# Side-chain substitutions in a minibinder for a NADAR domain

The target is a NADAR domain-containing protein from Tetranychus urticae.

Target sequence: MAGLDISSLFFTEDLLNHLYGELDINTNAPSVQANRGPFAYGCRSPNQITTIVMEGNKHRVLTYNSAQHYYQSERARMMCAPELADKVRRSDQPVTDGWVPDEDYEKHVNEWDRCKVDVAFKANWLKFNQNKDLAYELLLTGNRPMVHEDSYLGGVCWGKSISWPEINRKMLMIIREDLRRRAA

Starting binder sequence: MKQKIIDFLQFLIDIVAGALEAVRDFFKENKDGMSRDMKDFFSELIDDLFEEKQYLRKLKREAEK

Predicted structure:
């Protein structure tokens, strides 16, 4: 990771695992819950996540209430459902209906599967880079392992490398190291 | 063996899809009585069930080739 600008990379599962494998994690230290409190993917961020989108010659500013809102909104947009994407993005509630019907999902599944890890990484990266207090809290975890300890989620995902708990905890630890390098 | 795998994957898809809809219905009926942490838990669970369904559907498509 030394000297690497991770904000400019396109994340695949392979790149995620490669960067994770380079991390110096203290596995003897007590773990940190990746899915609790301010680190939780669905937790409303203190500052809304903000992106700038080009629409022809115009700039449009989009805001999102959490990393999960960003992820589900981008999923809907990439599946050609811009009205659903805007509905999800503007939702004040935790998102429970941010997907297209299965038939429309299948039309775009190959494109989405190529991008979903990158979208999830960007959601987390924007959250912690646009919220200085959250970035500080993440840095305070040092190099402790970050885990999802909810056993039912691990069971549902069958322990595959593309499982959300594995992808999310690795992203948080990679972002933590990126923040540490940039603060040094 | 190929068709047995396809049929089993469809069985699993049906189970996960049913669980997804049941958890969504439970959430819709009960969310007003939930803490923010509990709402976040159910939102994550619902999205995880959706992603699991899509993963099983992907496996089924691969088995059909």
């Amino acid at each position: 990771m030394a000297g690497l600008d991770i904000s400019s990379l396109f994340f695949t599962e392979d790149l995620l695992n490669h960067l994770y494998g380079e991390l110096d994690i203290n596995t003897n230290a007590p773990s940190v819950q990746a899915n609790r409190g301010p680190f939780a993917y669905g937790c409303r961020s203190p500052n809304q996540i903000t992106t700038i989108v080009m629409e022809g010659n115009k700039h449009r500013v989009l805001t999102y209430n959490s990393a999960q809102h960003y992820y589900q909104s981008e999923r809907a947009r990439m599946m050609c459902a811009p009205e659903l994407a805007d509905k999800v993005r503007r939702s004040d509630q935790p998102v429970t209906d941010g997907w297209v019907p299965d038939e429309d999902y299948e039309k775009h599944v190959n494109e989405w599967d190529r991008c979903k890890v990158d979208v999830a990484f960007k959601a987390n990266w924007l959250k912690f880079n646009q919220n200085k207090d959250l970035a500080y809290e993440l840095l305070l975890t040092g190099n402790r392992p970050m885990v999802h300890e909810d056993s039912y989620l691990g069971g549902v995902c069958w322990g595959k490398s593309i499982s959300w708990p594995e992808i999310n905890r690795k992203m948080l630890m990679i972002i933590r190291e990126d923040l540490r390098r940039r603060a040094a | 063996m190929k068709q047995k795998i396809i049929d089993f994957l469809q069985f699993l898809i049906d189970i996960v899809a049913g669980a997804l809809e049941a958890v969504r219905d439970f959430f819709k009926e009960n969310k007003d009585g939930m803490s923010r942490d509990m709402k976040d838990f159910f939102s994550e669970l619902i999205d995880d069930l959706f992603e699991e369904k899509q993963y099983l559907r992907k496996l089924k498509r691969e088995a059909e080739k």

All structures and changes in binding described here are computed predictions, not experimental observations.

## 1. D47L

The model estimates that D47L improves binding. On the binder's second helix, D47 forms a hydrogen bond with target Q72 and a salt bridge with target R75. Leucine gives these up and packs against target Q68 and W99, while the pose shifts and binder R36 meets target P94. Beside the tryptophan ring, a compact hydrophobic group may be worth more than a carboxylate, which is costly to strip of water. This mutant becomes the template, the best design so far, on which the next is built.

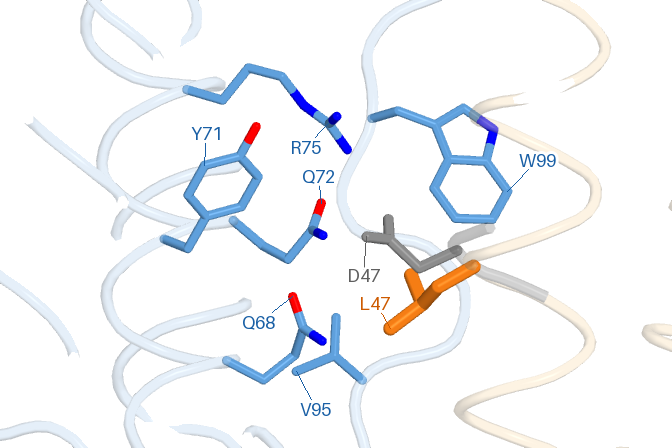
D47L, with the old side chain in gray, the new one in orange and target residues, including Q68, Q72, R75 and W99, in blue. Each close-up shows one of several predicted models, with close polar atoms joined by dashes; the text follows the consensus of the predictions, so the two can differ.

## 2. R24H + Y55F

Following R24H + Y55F, the complex shows weaker predicted binding. On the binder's first helix, histidine keeps the arginine's contact with target W99, and it also packs on target T96 and hydrogen-bonds to its backbone. On the second helix, F55 lies against target C157 just as the tyrosine does. These contacts do not explain the decline, and neither substitution can be singled out. The template stands.

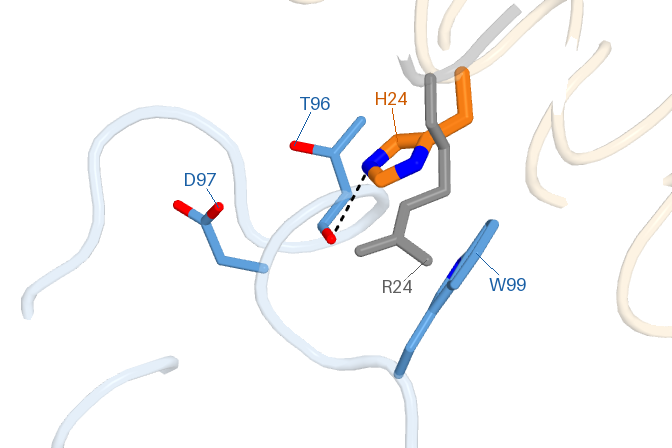
R24H beside target T96, D97 and W99.

## 3. R57Y

R57Y is marked by a large fall in predicted affinity. Binder R57, on the second helix, packs against target D102 and E106, forms salt bridges with both and hydrogen-bonds to the D102 backbone. The tyrosine mutant cannot be placed with confidence, so its contacts are unknown. A bulky, rigid ring may fit poorly against this acidic patch. The template keeps R57.

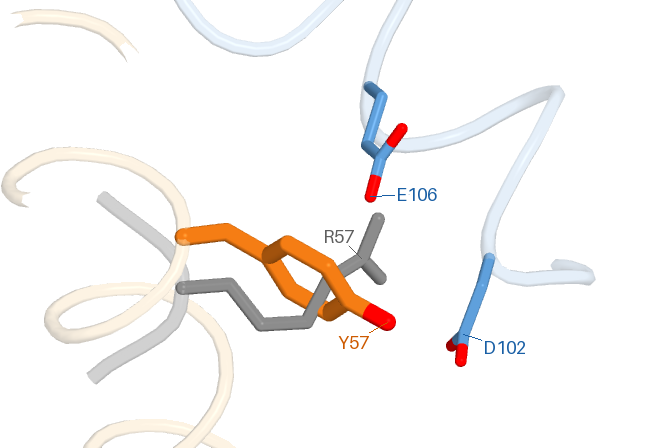
R57Y with target D102 and E106.

## 4. E52Y

With E52Y, predicted binding goes up. The glutamate on the binder's second helix only grazes target L153, whereas tyrosine packs against it. An aromatic face is plausibly a better partner than a charged group for this loop leucine. Binder K39 also gains a hydrogen bond to target Q93 and packing against P94, which may contribute. E52Y joins the template.

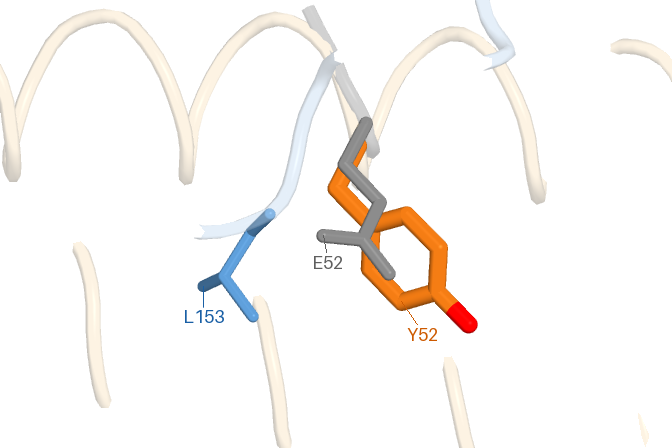
E52Y next to target L153.

## 5. R24K + N30H

With R24K + N30H, the binder likely ranks above the template in predicted binding. Both substitutions lie on its first helix. In the current template, R24 packs on target W99 and forms a salt bridge with target D97, and lysine retains only the packing. Binder position 30 has no stable target contact as either asparagine or histidine. The gain has no evident source in these contacts and belongs to the pair, which is carried forward.

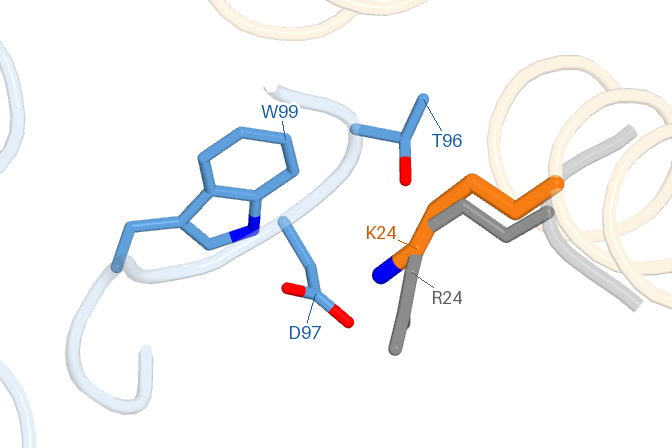
R24K near target T96, D97 and W99.

## 6. M38L

The model estimates that M38L greatly weakens binding. Neither side chain at this site on the binder's second helix touches the target consistently, yet the pose shifts. Binder S43 loses its packing on target P94 and its hydrogen bond to the V95 backbone, while binder L20 and F27 gain contacts with target W99 and Q93, respectively. Branched leucine may alter the binder's internal packing and thus how it sits on the target. M38 stays.

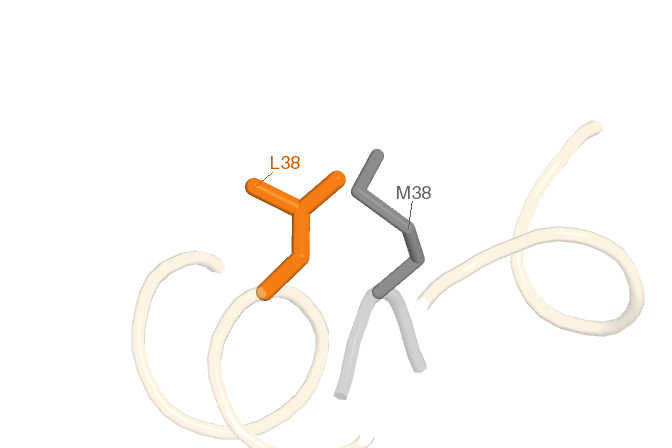
M38L, with no target residue near enough to draw.

## 7. L47F

Following L47F, modelled binding is impaired. Binder L47 rests on target Q68, and phenylalanine extends that contact to target Y71, W99 and W164. At the same time, binder K24 loses its packing on W99. The site appears to favor a hydrophobic group of moderate size, with the larger ring perhaps disturbing its neighbors. The template retains leucine.

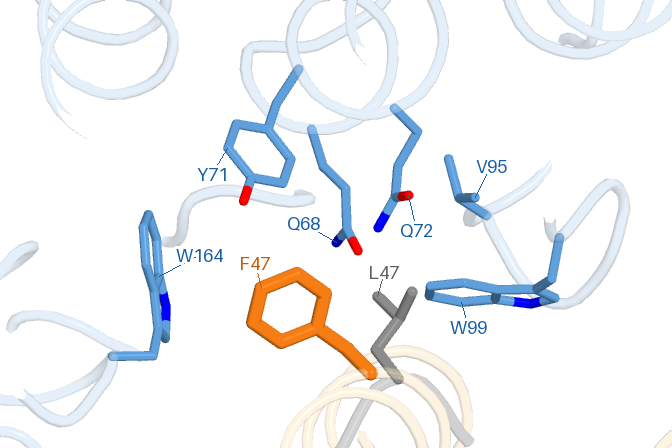
L47F among target Q68, Y71, W99 and W164.

## 8. D40L + L59Q

D40L + L59Q registers a drop in predicted affinity. Both sites lie on the binder's second helix. D40 only brushes target P94, whereas leucine packs on target A40, G42 and C43. Binder position 59 makes no lasting target contact before or after.

Elsewhere, binder K24, R36 and S43 gain contacts with target D97, C43 and Q68, respectively, but binder R57 stops packing on target E106. The added contacts bring no net benefit, and the pair is dropped.

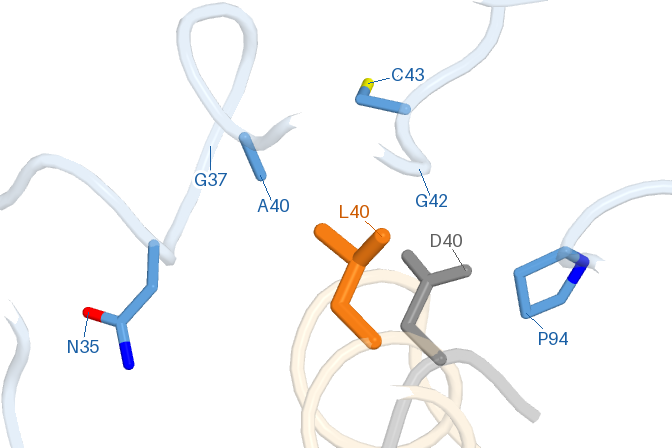
D40L with target A40, G42, C43 and P94.

## 9. D40L

With D40L alone, predicted binding stays about where it is. The binder exchanges a glancing contact with target P94 for packing on target G42. Glycine has no side chain and probably offers leucine little surface to bury. The template keeps D40.

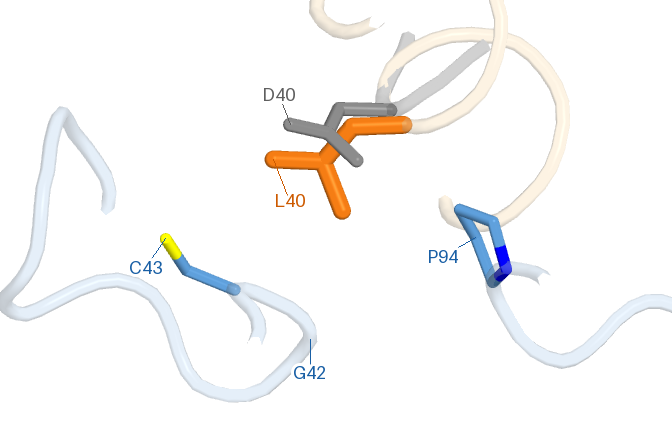
D40L near target G42, C43 and P94.

## 10. L59Q

With L59Q alone, the binder likely ranks alongside the template in predicted binding. Neither leucine nor glutamine engages the target steadily, which fits the indifference to polarity. D40L and L59Q are thus each roughly neutral although unfavorable together, so their effects may not simply add. The template is unchanged.

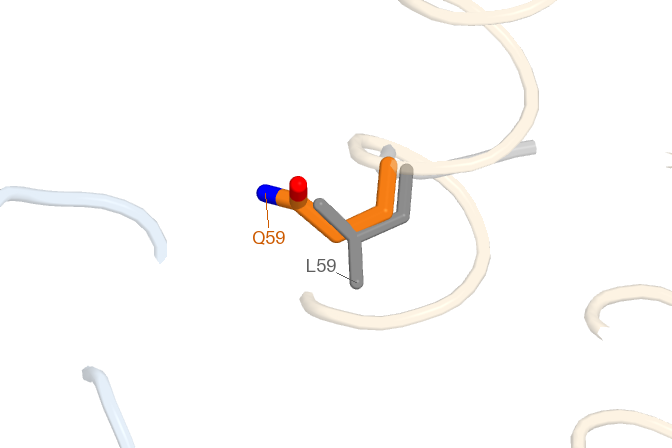
L59Q, with no target residue within drawing range.

## 11. E44M

The model estimates that E44M sharply diminishes binding. E44, on the binder's second helix, has no stable target partner, whereas methionine packs on target S151. Binder S43, however, loses its hold on target P94 and V95, binder L47 moves from target Q68 to V95, and binder F27 meets target Q93. The new contact seems to come at the expense of a better arrangement nearby. E44 is retained.

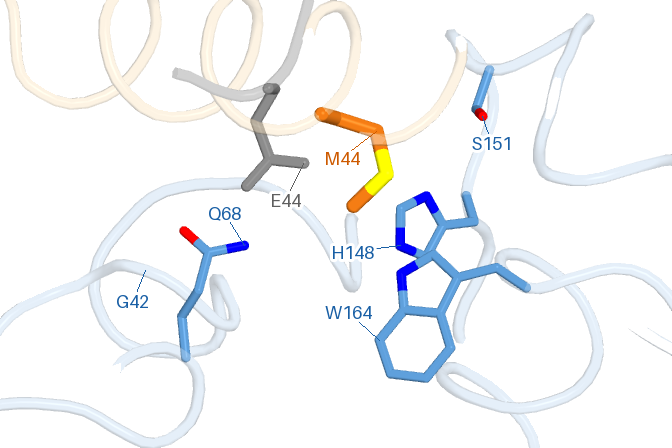
E44M with target Q68, H148, S151 and W164.

## 12. F50L

Following F50L, the complex is expected to bind less well. From the binder's second helix, F50 packs against target R75, W99 and Y105. Leucine reaches only W99, and added packing of binder Y52 on target L153 does not compensate. A broad ring probably suits this site because it can span the aromatic residues and the arginine. The template keeps F50.

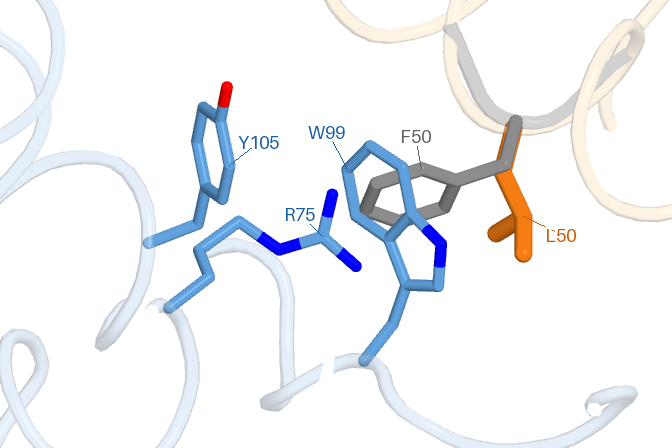
F50L against target R75, W99 and Y105.

## 13. G18K + M38L

G18K + M38L shows a steep fall in predicted affinity. Neither binder position 18, on the first helix, nor position 38 contacts the target steadily, before or after. Binder S43 again releases target P94 and V95, and binder I46 loses target T96. Binder L20 gains target W99, while binder F27 and K31 meet target Q93. The pattern resembles that of M38L alone, so leucine may suffice to explain it, leaving the effect of G18K uncertain. Neither is kept.

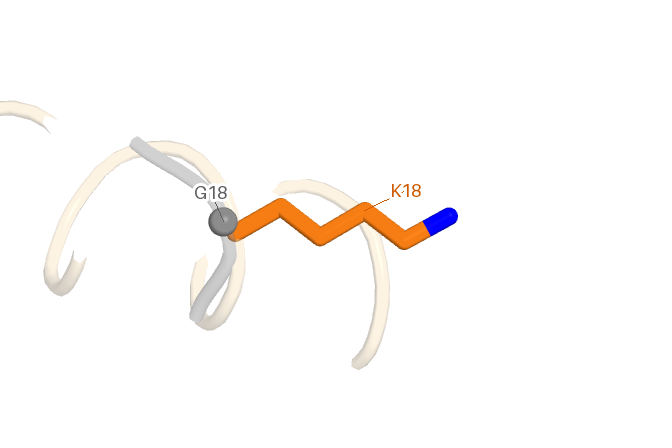
G18K, with no target residue close enough to show.

## 14. K24R + E44D

With K24R + E44D, predicted binding goes far down. Binder R24 keeps the contact with target W99 and adds packing and a backbone hydrogen bond at target T96. Binder D44 only skims target N35, where glutamate has no steady partner.

The pose shifts, with the same gains at binder L20, F27 and K31 and losses at S43 and I46 as in the preceding mutant. Both substitutions preserve charge, so side-chain shape may be responsible, though their roles cannot be separated. The template stands.

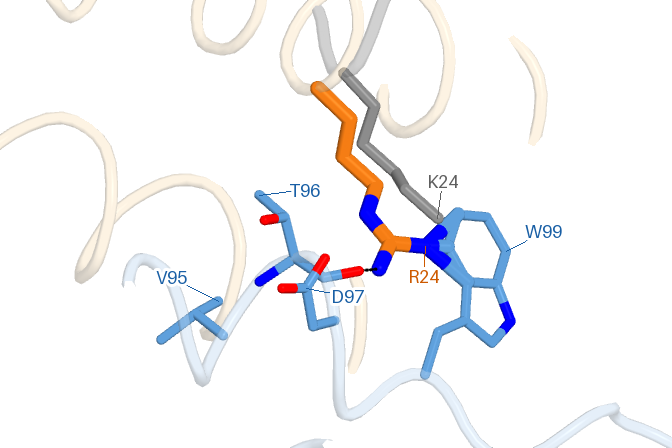
K24R beside target V95, T96, D97 and W99.

## 15. E51D + R57N

With E51D + R57N, the binder likely ranks level with the template in predicted binding. On its second helix, E51 forms a salt bridge with target R75 and packs on target W158. The shorter aspartate only grazes these residues and V156. Binder N57 replaces the arginine's salt bridges and packing at target D102 and E106 with a hydrogen bond to D102.

These salt bridges appear dispensable, at least in this combination, suggesting that R57Y suffers from more than lost charge. The template is retained.

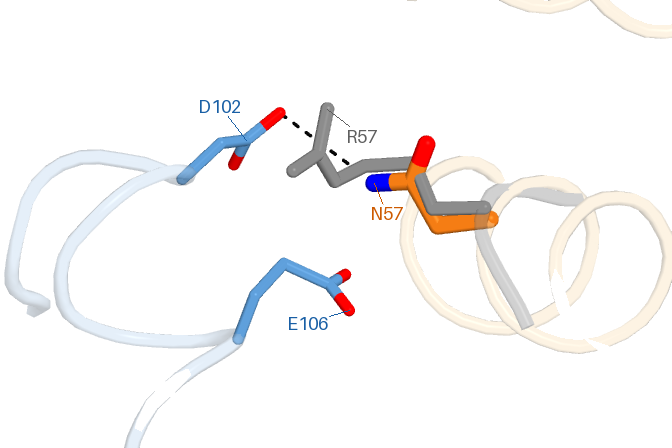
R57N with target D102 and E106.

## What the target favors

The best design carries R24K + N30H + D47L + E52Y. It has a confidently modelled interface and is predicted to bind far better than the starting binder.

Final binder sequence: MKQKIIDFLQFLIDIVAGALEAVKDFFKEHKDGMSRDMKDFFSELILDLFEYKQYLRKLKREAEK

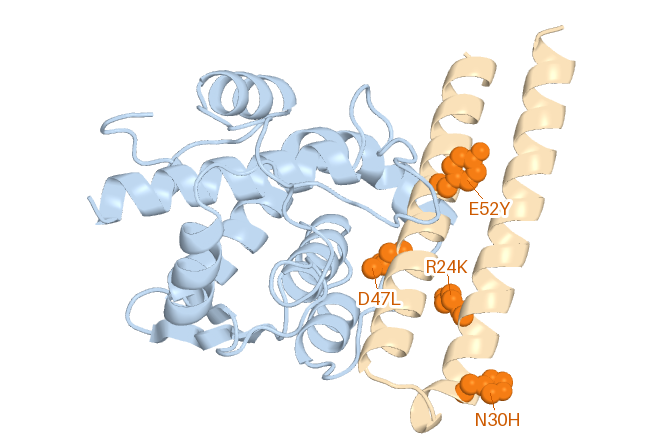
The final complex, with the target in pale blue, the binder in pale orange and side chains that differ from the start as orange spheres.

The predictions favor an interface carried mainly by the binder's second helix, with well-fitted hydrophobic side chains. Binder position 47 prefers leucine to aspartate or phenylalanine near target Q68. Position 50 prefers phenylalanine to leucine against target R75, W99 and Y105. Position 52 prefers tyrosine to glutamate beside the target loop bearing L153 and V156, and it rests on V156 in the final model. Binder K24 and I46 also cover target W99.

Binder K53, Q54, R57 and R61 supply basic or polar partners for target D102 and E106. Position 57 accepts a small amide, at least alongside E51D, but tyrosine there is best avoided.

The predictions also favor keeping binder M38 and E44, although neither contacts the target steadily. Every mutant that changes either has much weaker predicted binding and loses the contacts of binder S43 with target P94 and the V95 backbone. Substitutions that unseat this serine are best avoided, even when they add contacts elsewhere.